Engineer: The target is acireductone dioxygenase: MVRAWYMDSSDADQRLEHHRQPPEFVSLDNLFAATGVEYFKINHLNYETDATLKELREKRGYSYEDEITCSKECLSNYEEKLKNFFTEHLHTDEEIRLVLDGSGYFDVRDKDDQWIRIEVTAGDLIIIPSGIYHRFTLDTNNYIKAKRYFVGEPVWLPYNRPAENMDCRKQYLNRLQKGFEVPLV

The starting nanobody is: QVQLQESGGGLVQAGGSLRLSCTTSGFTFSNGILSWFRQAPGEEREFVGAIILRTGNTYYADSVKGRFTISRDNAKNTFYLQMNSLKTEDTAVYYCAADGFVFYPIISDKLYHYWGQGTQVTVSS

Analyst: All structures and outcomes here are computed, not measured.

Engineer: With sequential numbering, binder Tyr104 in CDR3 touches target His91, Trp156 and Pro158, and binder Ile107 grazes target Leu157. Does Y104N+I107Q improve binding, or is it a liability?

Analyst: It's a predicted liability, with no reliable pose. Losing the aromatic ring may be responsible, though neither swap is isolated.

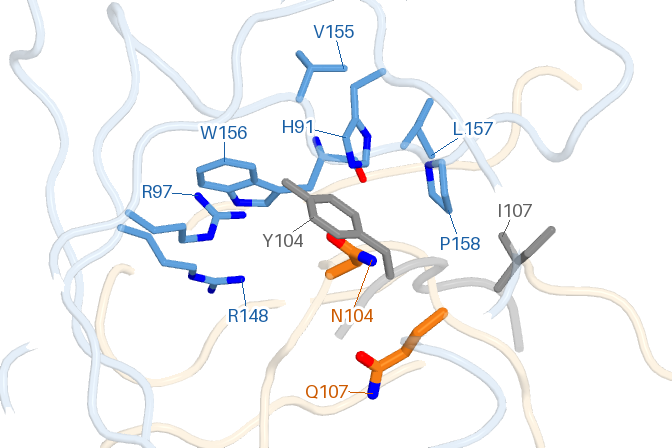
Y104N+I107Q near target His91, Trp156 and Leu157, with old side chains gray, new ones orange and target residues blue. Dashes in these pictures mark polar contacts in a single prediction; a bond that most other predictions lack is treated as absent in the text.

Engineer: Binder Thr55 rests on target Tyr64, and binder Leu111 on target Lys81 and Asn84. Does T55H+L111H weaken the interaction?

Analyst: Yes, the predicted interaction weakens greatly. No dependable pose emerges, but histidine may fit poorly where leucine lay.

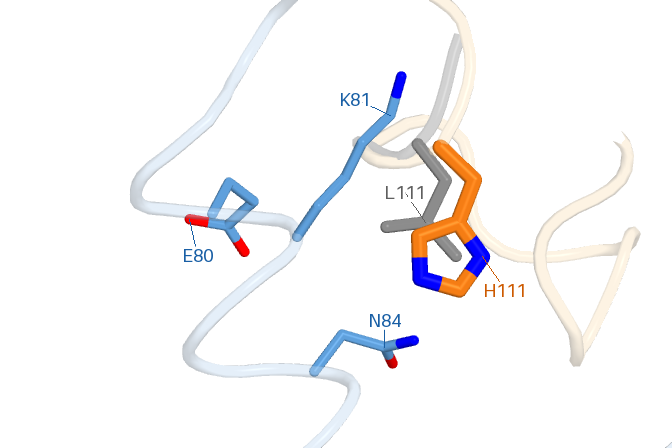
L111H overlaid on the parent pose, beside target Glu80, Lys81 and Asn84.

Engineer: Binder Asp99 hydrogen-bonds to target Ser76 and pairs with Lys81, while binder Pro105 meets target Pro158. Does D99M+P105T make the binder less effective?

Analyst: Yes, it's predicted to be far less effective, and its placement is uncertain. Methionine cannot form the salt bridge, a plausible cause.

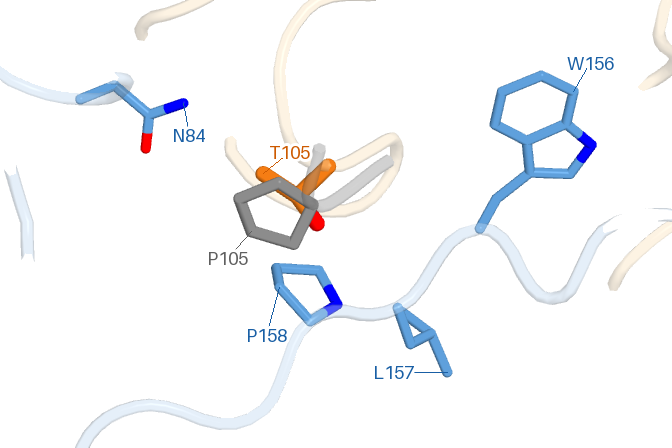
P105T overlaid on the parent pose, near target Leu157 and Pro158.

Engineer: Binder Phe103 lies against target Ile68, Leu75, Lys81 and Phe85, and binder His113 against target Ser76. Evaluate the effect of F103P+H113G on affinity.

Analyst: Predicted affinity increases, and this mutant becomes the parent sequence. Both new residues only brush the target, but binder Tyr104 gains contact with target Phe150. Proline and glycine may let CDR3 settle into a better shape.

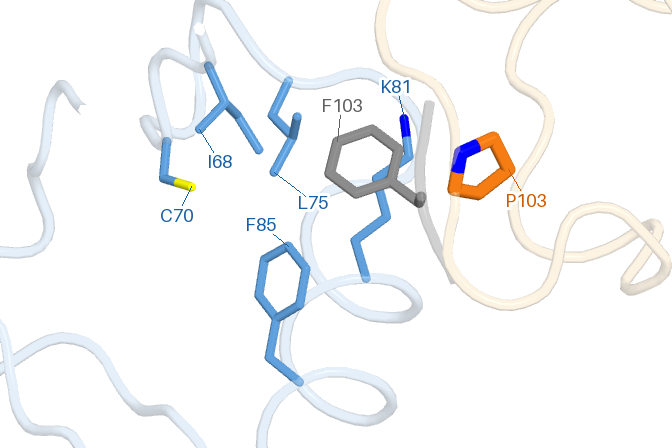
F103P near target Ile68, Leu75, Lys81 and Phe85.

Engineer: In CDR2, Arg54 hydrogen-bonds to the backbone of target Glu65, and Asn57 to target Glu153. Does R54G+N57G lose or gain affinity?

Analyst: Neither, as modelled, so the parent sequence stays. Both bonds vanish while binder Tyr59 picks up target Glu153, suggesting they are dispensable or compensated.

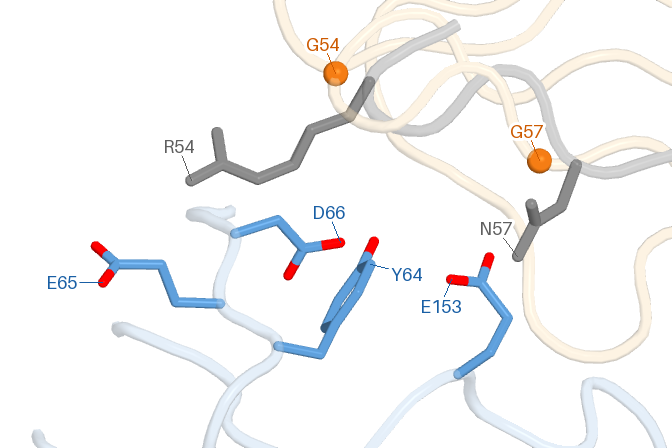
R54G+N57G near target Glu65 and Glu153.

Engineer: Asn31 in CDR1 skims target Asp66 and Glu67, and binder Pro105 touches target Leu157 and Pro158. Is N31K+P105W an improvement or a liability?

Analyst: A predicted liability. The lysine finds no lasting partner, and tryptophan keeps proline's neighbours. Binder Thr55 loses target Tyr64, and binder Tyr104 loses its backbone bond to target Asn84, perhaps because added bulk displaces the loops.

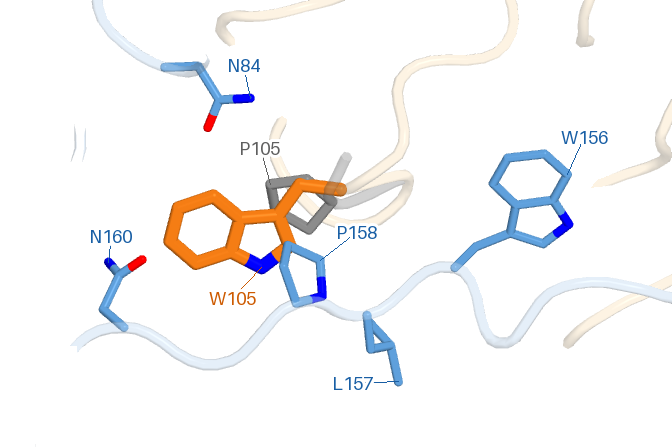
P105W near target Asn84, Leu157 and Pro158.

Engineer: Binder Phe101 nestles among target Ile68, Leu75, Lys81 and Arg148. Binder Val102 touches target Trp156 and bonds through its backbone to Arg148. Does F101D+V102M weaken the interaction?

Analyst: Yes, sharply, in the prediction. The pose shifts: aspartate forms a salt bridge with target Lys81, methionine meets target Lys81 and Phe85, and CDR2 loses contacts with target Tyr64 and Glu153. The new polar bonds, including some from binder Asn31, apparently cannot replace the original hydrophobic fit.

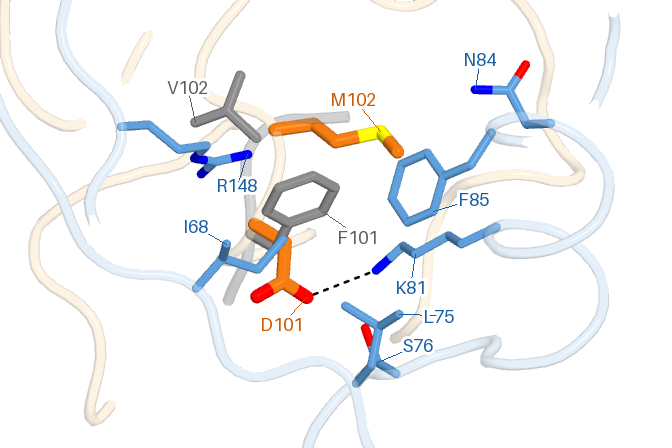
F101D+V102M near target Ile68, Lys81, Phe85 and Arg148.

Engineer: Binder Asn57 bonds to target Glu153, binder Ile107 touches target Leu157, and binder Leu111 lies along target Glu80, Lys81 and Asn84. Does N57K+I107Y+L111H make the binder less effective?

Analyst: Yes, far less by prediction, with no trustworthy pose. L111H again accompanies a large loss, which casts suspicion on it without proving it responsible.

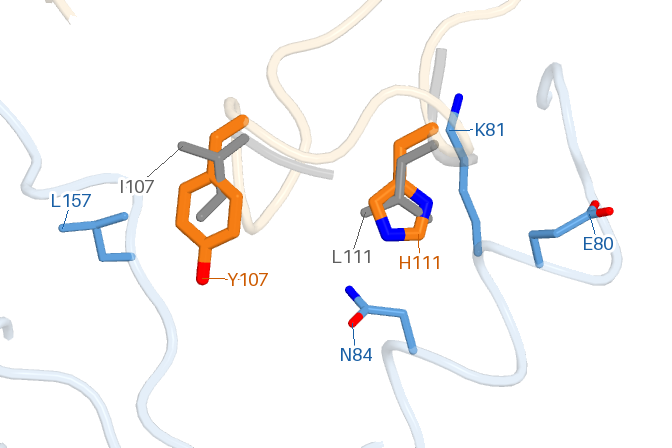
I107Y+L111H near target Glu80, Lys81, Asn84 and Leu157.

Engineer: Binder Tyr104 sits among target His91, Phe150, Trp156 and Pro158, binder Asn57 holds target Glu153, and binder Tyr114 grazes target Ser76. How does N57S+Y104F+Y114K affect affinity?

Analyst: Computed affinity increases, making this the parent sequence. Serine keeps the bond to target Glu153, now joined by binder Thr55. Phenylalanine adds target Arg148 and Pro154, while lysine makes no stable contact. The ring may seat more closely without its hydroxyl, but the credit cannot be divided.

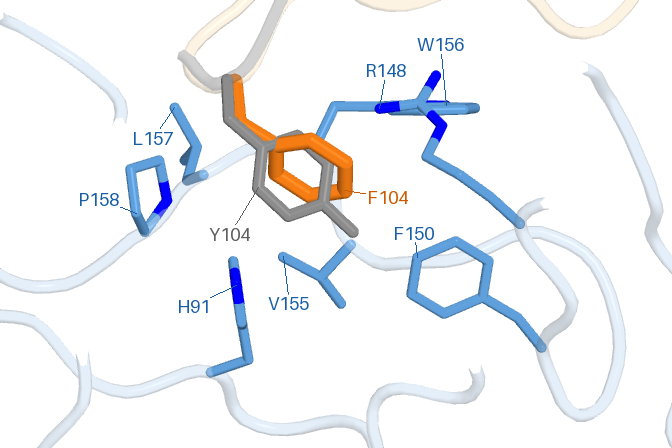
Y104F among target His91, Arg148, Phe150 and Trp156.

Engineer: Binder Phe104 fills that pocket, binder Ile106 lies on target Trp156 with their backbones bonded, and binder Asp109 has no regular partner. Does F104Y+I106R+D109E lose or gain affinity?

Analyst: It loses much predicted affinity and cannot be placed reliably. Tyrosine was accommodated earlier, so I suspect the charged arginine replacing a hydrophobic contact.

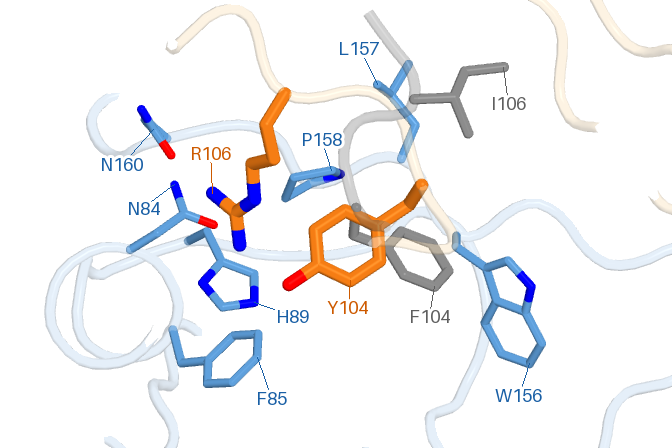
F104Y+I106R near target Asn84, Trp156 and Pro158.

Engineer: Binder Arg54 bonds to target Glu65, binder Phe101 touches target Ile68, Lys81, Phe85 and Arg148, and binder Phe104 occupies its pocket. Does R54N+F101D+F104I weaken the interaction?

Analyst: Yes, the modelled interaction is far weaker, with no clear pose. Removing both rings probably matters more than removing the arginine, whose loss was tolerated before.

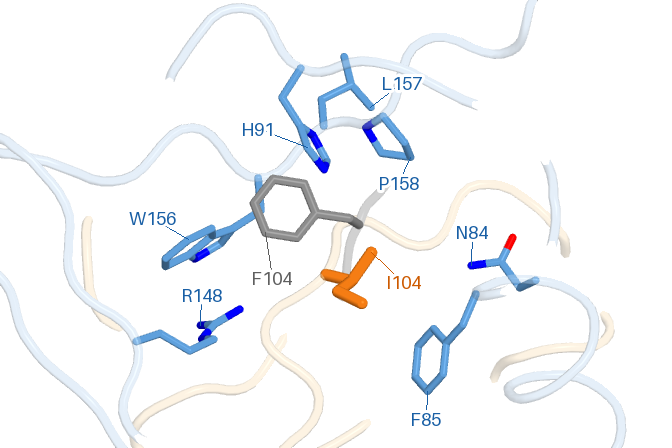
F104I near target His91, Arg148 and Trp156.

Engineer: Starting from those same ring contacts, does F101A+F104H leave the binder less effective?

Analyst: Yes, it's expected to be much less effective, and the pose is unresolved. Alanine is small and histidine more polar than phenylalanine, so hydrophobic packing likely suffers.

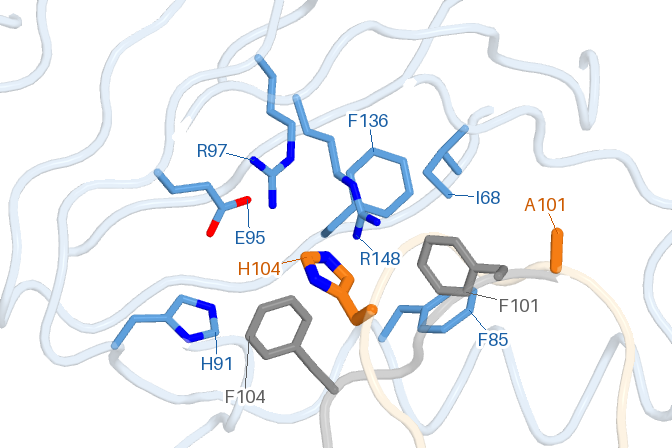
F101A+F104H near target Ile68, Phe85, His91 and Arg148.

Engineer: Binder Ser57 bonds to target Glu153, and binder Leu111 still meets target Glu80, Lys81 and Asn84. Evaluate S57M+L111K.

Analyst: Predicted affinity decreases steeply, without a convincing pose. Lysine might seem suited to target Glu80, but target Lys81 could repel it, and leucine's packing may matter more.

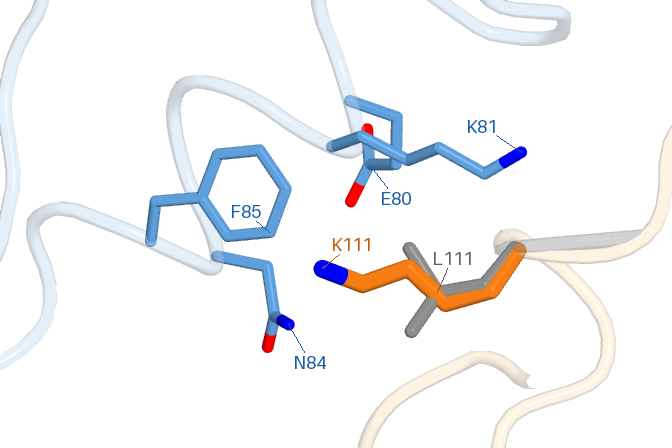
L111K overlaid on the parent pose, beside target Glu80, Lys81 and Asn84.

Engineer: Binder Asp99 engages target Ser76 and Lys81, and the backbone of binder Gly113 bonds to target Asn77. Does D99L+G113S lose or gain affinity?

Analyst: It loses heavily in the prediction, and no pose is secure. Like methionine earlier, leucine cannot supply the charge pair, though serine could also disturb the loop.

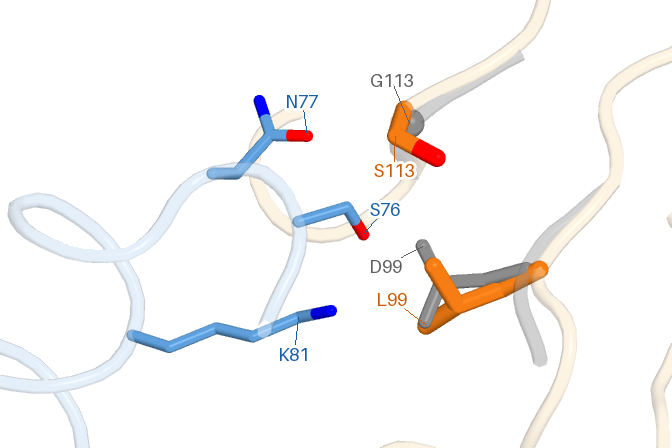
D99L+G113S overlaid on the parent pose, near target Ser76, Asn77 and Lys81.

Engineer: Binder Phe104 has its pocket contacts and a backbone bond to target Asn84, and binder Pro105 touches target Leu157 and Pro158. Does F104Y+P105D improve binding, or is it a liability?

Analyst: It improves predicted binding, and both swaps are kept. Tyrosine touches target His91, Phe150 and Trp156 without the Asn84 bond, and aspartate rests on target Pro158. Binder Tyr59 gains a bond to the backbone of target Pro154, but binder Thr55 and Phe101 lose contacts. These changes don't clearly explain the gain.

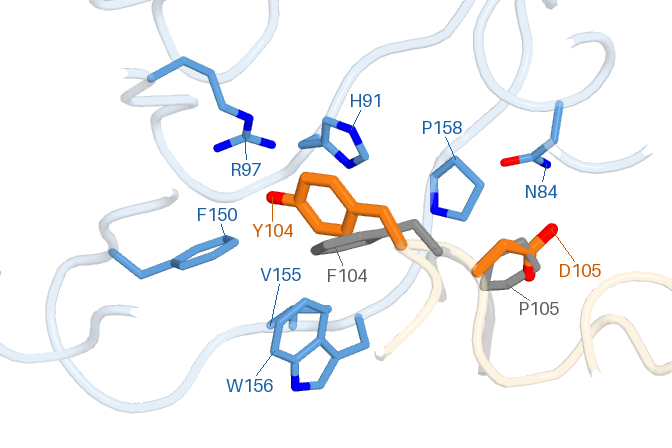
F104Y+P105D near target His91, Phe150, Trp156 and Pro158.

Engineer: Which design is best overall?

Analyst: The one carrying N57S+F103P+P105D+H113G+Y114K, predicted to bind far better than the start: QVQLQESGGGLVQAGGSLRLSCTTSGFTFSNGILSWFRQAPGEEREFVGAIILRTGSTYYADSVKGRFTISRDNAKNTFYLQMNSLKTEDTAVYYCAADGFVPYDIISDKLYGKWGQGTQVTVSS

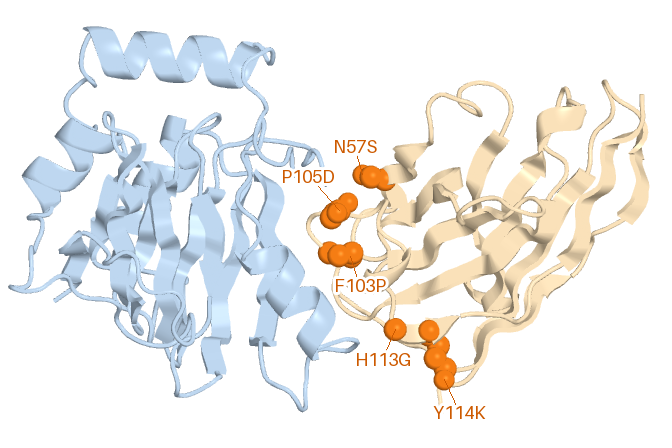
The final complex, with the target pale blue, the binder pale orange and side chains that differ from the start as orange spheres.

Engineer: What does this target want from a binder?

Analyst: The predictions favor a largely hydrophobic CDR3: phenylalanine at 101 against target Ile68 and Leu75, tyrosine or phenylalanine at 104 beside target His91 and Phe150, and leucine at 111 along target Glu80, Lys81 and Asn84. Binder Val102 and Ile106 help cover target Trp156, supported by Ile52 and Tyr59 of CDR2. Among polar contacts, they favor binder Asp99 paired with target Lys81, while the bonds from binder positions 54 and 57 look less important.

They also favor binder Pro103 together with Gly113, and Asp105 together with Tyr104. Because the swaps came in groups, individual preferences remain inferences. On that basis, avoid removing the binder's charge at 99, shrinking 101, using asparagine, isoleucine or histidine at 104, putting tryptophan at 105, or placing basic or polar side chains at 106 and 111.